The target is a DUF3842 family protein from Bacillota, possibly a single domain of it. Its binding site consists of a strand and the helices flanking it.

Target sequence: MEIVVIDGQGGGIGRSVIETLKKEINDIFIIGVGTNSTATNNMKKAGADAVATGENAIVYNAKNAQIIVGPIGFVFANSMYGEVSPAMAKAVSCSEAQKYFIPVSKCTGHVLGVEVKSIQEYIKDLVNILK

Starting minibinder, 85 residues: SRERRLEIPLFGPGVVDRALALQERINALIREFFADVPAEDVPAVIAWPDGDEGSVVVKPSSEKREEKHREFLELLRRRAEELLQ

This is the structural model for those sequences.
């Protein structure tokens, strides 16, 4: 199973996702793609098998992914204090991959009807879906 | 195609940090060389560090701009020794 995990800022969500997936699912290959090198480095430390950094890396890996996991801000252009460029948001939203978004409270995109959970609880839901 | 990709193998101690540093150096060159090119047509750089071995791979993002991509890969090959420092 190959999964693209995307993140920005400090890479905290991406790190937590990767650590849990590697612990809970056997035979998983994870490509960690950061908007910046800090996020990428943290995803590599979490156990990502391959990593890449930058707008071009997000666009490339989103286009070619079967599964994408990351903060929901990636579908909103200029979110995450501008770290999500229009090209990134377009590539993620237009990708044919199955997309699993962690809903964080600090974006302007509010999804009605979603149960408010901790990030770890959302990641557990993800594990149960992928098993 | 395979002709339009470049793989740079790494060996020895500190492979993880060296692969990440090399990736950043190549990304900086990409930003200069492809400054006026849309992101979907700019090559991607992926690092696969694993223990005492690893590689950094430069991959084409599309079939467009084949000549520009070849010129860039030639630039990287000429500067390979410098980039590994």
């Amino acid at each position: 199973m190959e999964i693209v995990v995307i993140d920005g800022q400090g890479g905290g969500i991406g790190r937590s996702v990767i650590e849990t997936l590697k612990k809970e699912i056997n035979d998983i290959f994870i490509i960690g793609v950061g908007t910046n090198s800090t996020a990428t480095n943290n995803m590599k430390k979490a156990g990502a098998d391959a990593v890449a950094t930058g707008e071009n890396a997000i666009v490339y890996n989103a286009k070619n992914a079967q599964i994408i996991v990351g903060p929901i801000g990636f579908v909103f252009a200029n979110s995450m204090y501008g770290e999500v460029s229009p090209a990134m948001a377009k590539a993620v939203s237009c990708s044919e991959a199955q997309k699993y978004f962690i809903p964080v409270s600090k974006c302007t995109g509010h999804v009605l009807g979603v149960e408010v959970k901790s990030i770890q609880e959302y990641i557990k839901d993800l594990v149960n879906i992928l098993k | 195609s395979r002709e339009r990709r470049l793989e740079i193998p790494l060996f020895g101690p500190g492979v993880v940090d060296r692969a990440l540093a090399l990736q950043e150096r190549i990304n900086a060159l990409i930003r200069e060389f492809f400054a006026d090119v849309p992101a979907e047509d700019v090559p991607a750089v992926i690092a696969w560090p694993d223990g005492d071995e690893g590689s950094v791979v430069v991959k084409p993002s599309s079939e467009k701009r084949e000549e520009k991509h070849r010129e860039f890969l030639e630039l990287l090959r000429r500067r390979a020794e410098e980039l590994l420092q």

The binder's second strand pairs with the target strand running from A50 to T53. Nearby target helices present S37, N41 and K44, along with E55, N56 and Y60. Every structure and outcome here is computed, and none comes from a measurement. Each design is compared with the baseline, the best design up to that point.

## Design 1

Q: What does L20F/E40L do to the starting binder?

A: It is predicted to bind far worse. Binder L20, in the first helix, lightly touches target N41 and V51, while loop residue E40 grazes target V59. The variant has no reliable pose, so crowding by the phenylalanine ring is only a possibility.

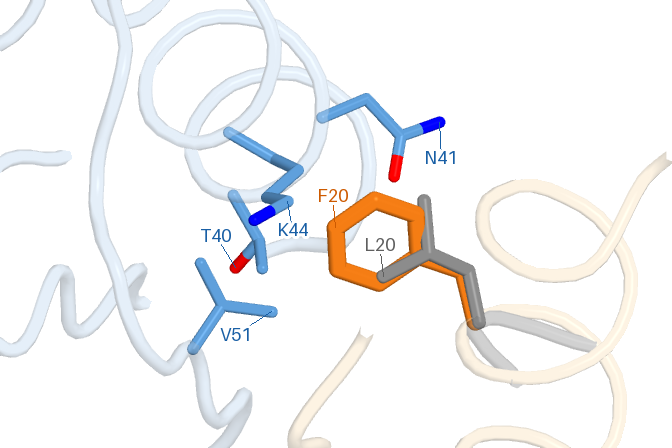
L20F overlaid on the earlier pose, with the old side chain gray, the new one orange, and target T40, N41, K44 and V51 blue. Each close-up shows one of several predicted models, with close polar atoms joined by dashes; some don't hold up in repeat predictions, and the text doesn't count them.

## Design 2

Q: How does V16A/V45L fare?

A: It underperforms badly in silico. Binder V16, in the first helix, brushes target K44, and V45, in the second strand, brushes target V51 and A52. One side chain shrinks and the other grows, but such faint contacts do not explain why a credible complex is lost.

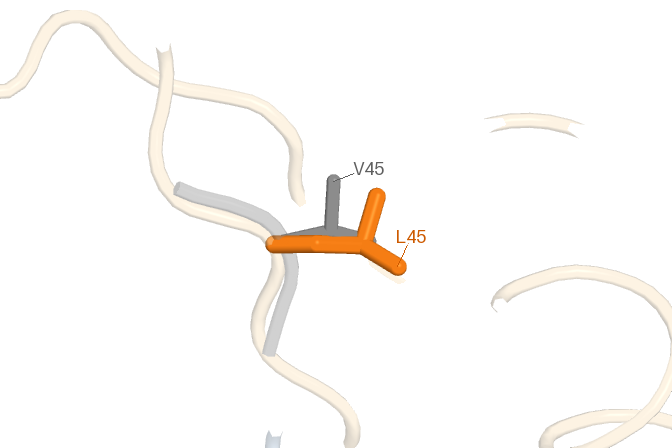
V45L overlaid on the earlier pose, with no target residue close enough to draw.

## Design 3

Q: What comes of A47V/W48H in the second strand?

A: It far outperforms the baseline in silico, and both substitutions are kept. Binder V47 retains the backbone hydrogen bond to target V51 and now also packs against it. H48 touches target A50 but gives up tryptophan's contact with F29. Valine suits strands and adds nonpolar surface, so it may drive the gain, though it is not tested alone.

Elsewhere, binder Q23 shifts its hydrogen bond from the backbone of target V51 to that of T53. Binder N27 gains a bond to target N56, and P49 loses its backbone bond to target K44.

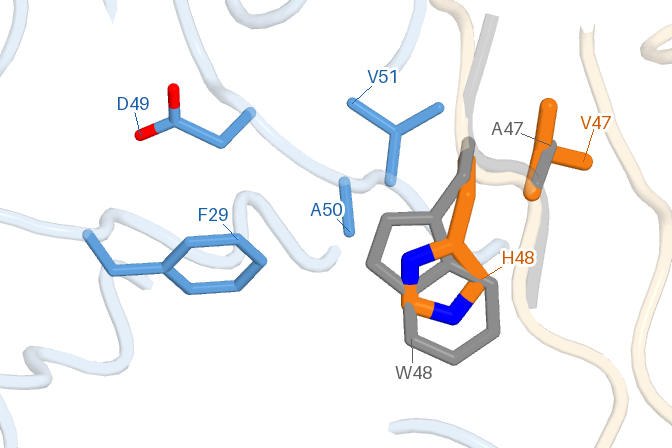
A47V/W48H beside target F29, D49, A50 and V51.

## Design 4

Q: How does E24A/H48E compare?

A: It is expected to hurt greatly. Binder E24, in the first helix, only grazes target S37 in the baseline, while H48 rests on target A50. No dependable pose remains. Glutamate at position 48 might be repelled by nearby target D49, although E24A could also contribute.

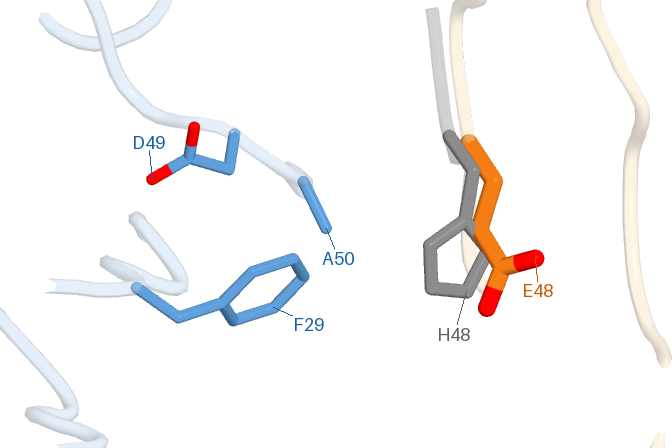
H48E beside target F29, D49 and A50.

## Design 5

Q: What is the effect of L20R/K59F?

A: The pair is predicted to bind much worse, with no trustworthy placement. Arginine puts a charge where binder L20 skims target N41 and V51. In the third strand, a rigid ring replaces the flexible K59, which lies against target Y60. Either change could disturb the fit.

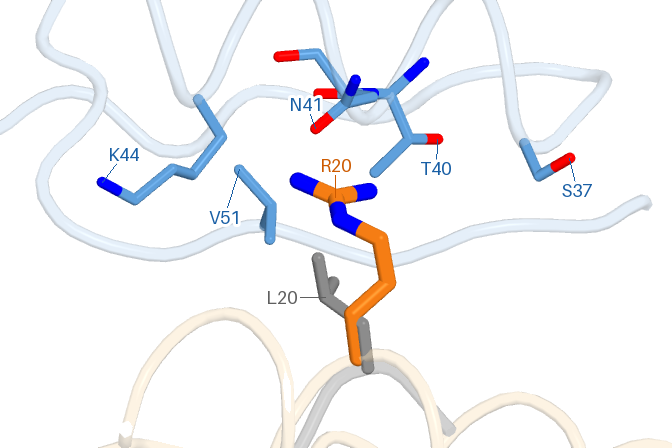
L20R overlaid on the earlier pose, near target S37, T40, N41, K44 and V51.

## Design 6

Q: What happens with N27E/P60D?

A: It underperforms by a wide margin in silico and cannot be placed with confidence. Binder N27, in the first helix, hydrogen-bonds to target N56 and the T53 backbone, while loop residue P60 skims target Y60. Glutamate is longer than asparagine and cannot donate a hydrogen bond, which may break those links. Losing proline may also loosen the loop.

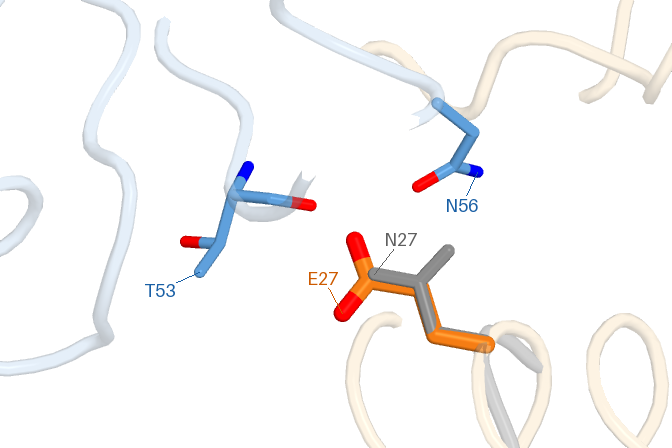
N27E overlaid on the earlier pose, near target T53 and N56.

## Design 7

Q: Does E24V/P43E change the prediction?

A: Yes, it is expected to hurt severely, leaving no clear pose. Binder E24 has little contact with target S37, but the backbone of loop residue P43 hydrogen-bonds to target N56. Proline's rigidity may hold that backbone in position, and valine is also a poor helix former.

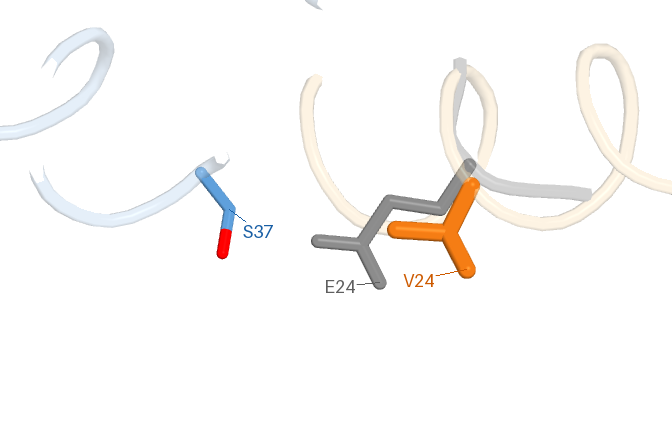
E24V overlaid on the earlier pose, near target S37.

## Design 8

Q: What does H48Y/D50R do in the second strand?

A: It is predicted to bind better and becomes the baseline. Binder Y48 packs against both target F29 and A50, where histidine reaches only A50. The larger ring plausibly covers this nonpolar patch more fully. Binder position 50 has no consistent target contact before or after, though its charge reversal could matter.

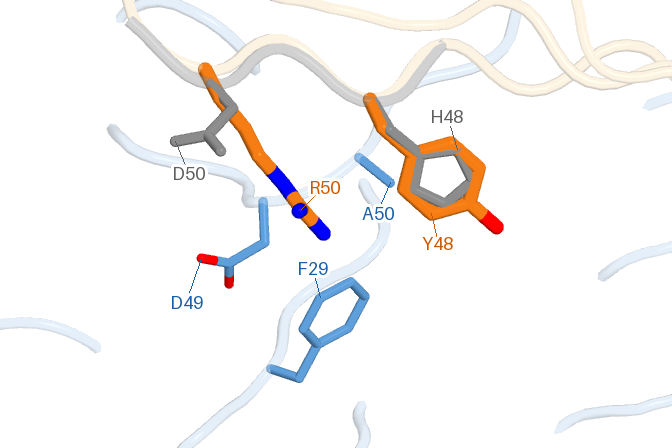
H48Y/D50R with target F29, D49 and A50.

## Design 9

Q: How does V16Y/I46S turn out?

A: In silico it underperforms heavily, and its placement is uncertain. In the baseline, binder V16 packs against target K44, and second-strand I46 against target Y60. Small, polar serine probably gives up nonpolar packing, while tyrosine's share in the result is unclear.

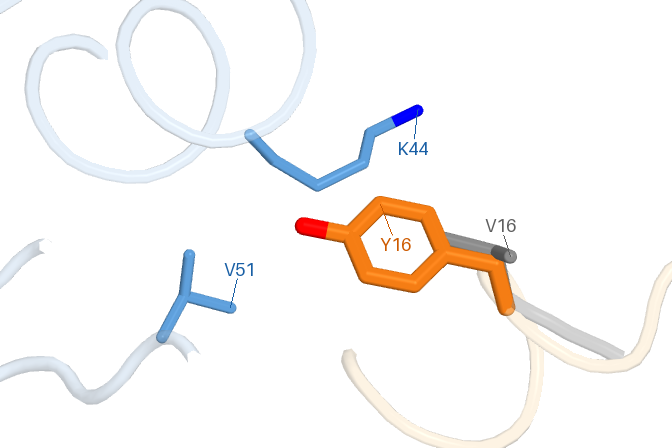
V16Y overlaid on the earlier pose, near target K44 and V51.

## Design 10

Q: What follows from Q23N/A44K?

A: The design is predicted to bind far worse, with no convincing complex. Binder Q23, in the first helix, lies on target A52 and bonds to the T53 backbone, while second-strand A44 meets target Y60. Asparagine may be too short, or lysine too large for alanine's space.

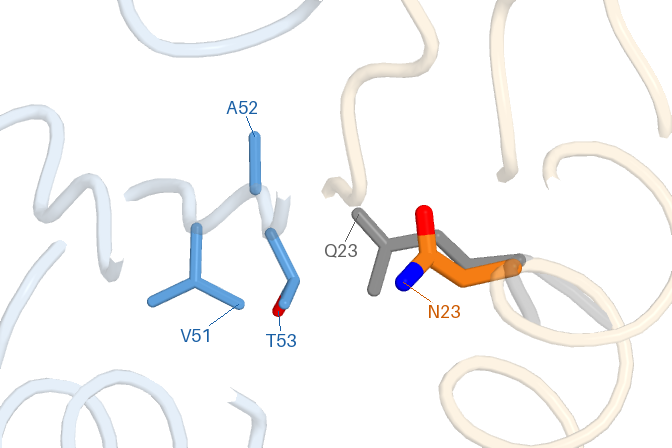
Q23N overlaid on the earlier pose, near target V51, A52 and T53.

## Design 11

Q: What about Q23K/I30L in the first helix?

A: It is expected to hurt considerably, and no reliable pose emerges. Lysine may bury a charge where neutral binder Q23 meets target A52 and T53. Binder I30 only brushes target N56, but an effect of leucine's different shape cannot be excluded.

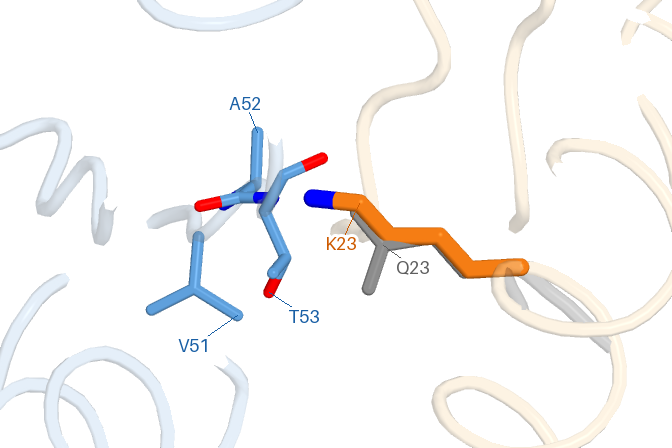
Q23K overlaid on the earlier pose, near target V51, A52 and T53.

## Design 12

Q: How does the binder respond to N27H/I46Y?

A: It underperforms sharply in silico and has no dependable placement. Rings replace both binder N27, which bonds to target T53 and N56, and I46, which rests on target Y60. Either may be too bulky for its site.

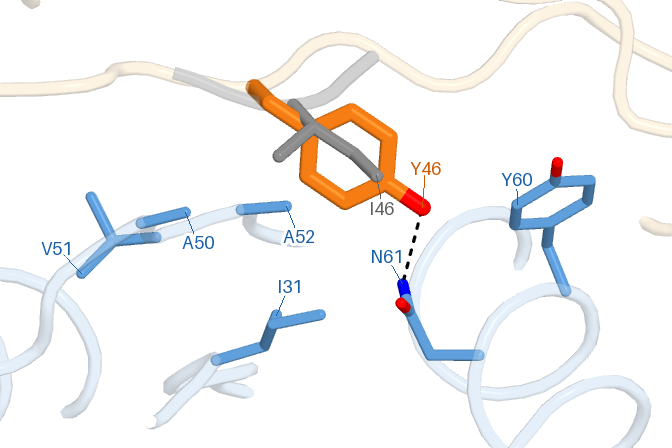
I46Y among target I31, A50, V51, A52, Y60 and N61.

## Design 13

Q: Where does V16W/A44L stand?

A: It is predicted to bind much worse. Binder W16 keeps the contact with target K44, and L44 touches target A57 as well as Y60. Binder Q23 gains a hydrogen bond to the target V51 backbone and E24 gains one to target S37, but N27 loses its bond to target N56. The larger side chains may shift the binder into a poorer fit despite the added contacts.

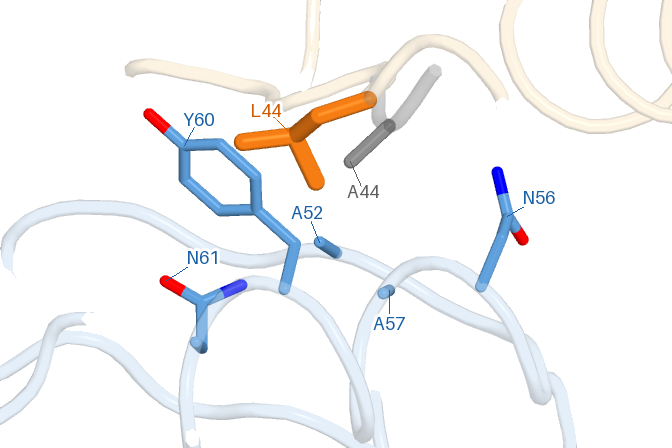
A44L among target A52, N56, A57, Y60 and N61.

## Design 14

Q: What results from Q23M/A39V?

A: It outperforms the baseline in silico and is carried forward. Binder loop residue V39 reaches target E55, N56 and V59, where alanine meets only E55, although binder V42 loses its packing against N56. M23 stays on target A52 without glutamine's hydrogen bond to T53, so that bond appears dispensable here. Better nonpolar packing at either position could explain the gain.

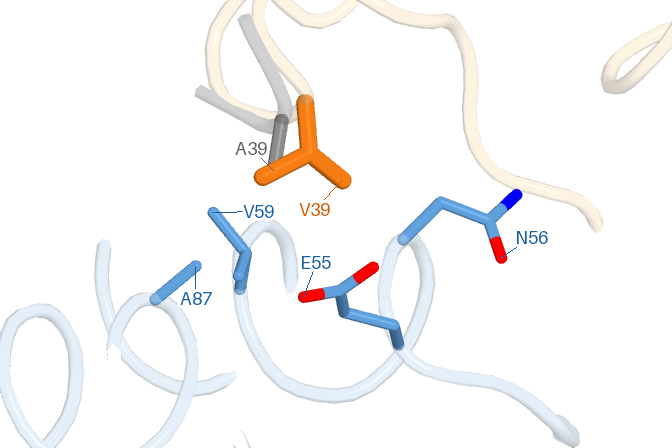
A39V beside target E55, N56, V59 and A87.

## Design 15

Q: How does P43I/I46S perform?

A: It is expected to hurt greatly, with no credible pose. Binder P43 bonds through its backbone to target N56, while I46 now lightly touches target A50, V51, A52, Y60 and N61. Both designs containing I46S fare poorly, which casts suspicion on serine, but losing proline could also unsettle the loop.

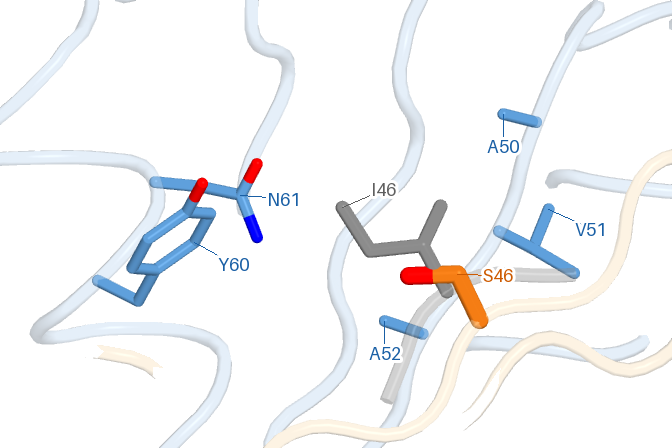
I46S among target A50, V51, A52, Y60 and N61.

## Design 16

Q: What does K59N/S61V bring?

A: It is predicted to bind about as well as the baseline, which stays in place. Binder N59 still meets target Y60. Loop position 61 trades a backbone hydrogen bond to target K63 for packing against Y60. Binder I46 also settles onto Y60, while V39 loses target V59, so gains and losses may cancel.

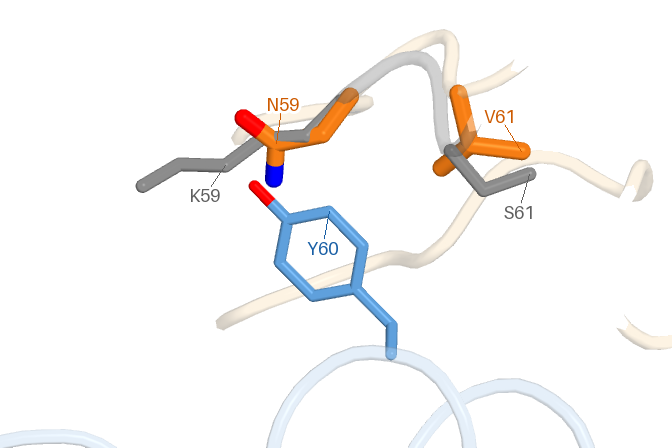
K59N/S61V beside target Y60.

## What the target wants

The best design overall is design 14, which carries Q23M/A39V/A47V/W48Y/D50R relative to the start. It far outperforms the starting binder in silico, with a confidently modelled interface.

Final sequence: SRERRLEIPLFGPGVVDRALALMERINALIREFFADVPVEDVPAVIVYPRGDEGSVVVKPSSEKREEKHREFLELLRRRAEELLQ

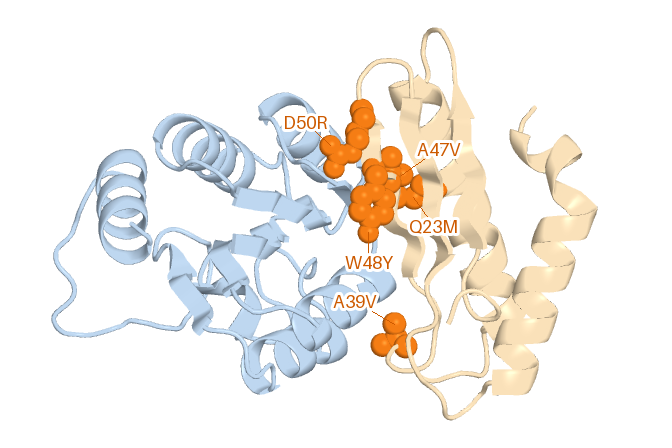
The final complex, with the target pale blue, the binder pale orange and side chains that differ from the start as orange spheres.

The predictions favor a binder strand paired with target V51, with valine at binder position 47 and tyrosine at 48 covering target F29 and A50. They also favor valine at binder 39 against target E55, N56 and V59, and a long, uncharged side chain such as methionine at 23 over target A52. Binder N27 and the P43 backbone supply hydrogen bonds around target T53 and N56, and V16 rests on target K44. Near target Y60, the preferred binder has a small A44 and a nonpolar I46, while position 59 accepts lysine or, alongside V61, asparagine.

The predictions disfavor designs with new charges at binder 20, 23, 27, 43, 44 or 48, large rings at 16, extra bulk at 44, or serine or tyrosine at 46. Because every substitution comes with a partner, these preferences for single positions remain inferences.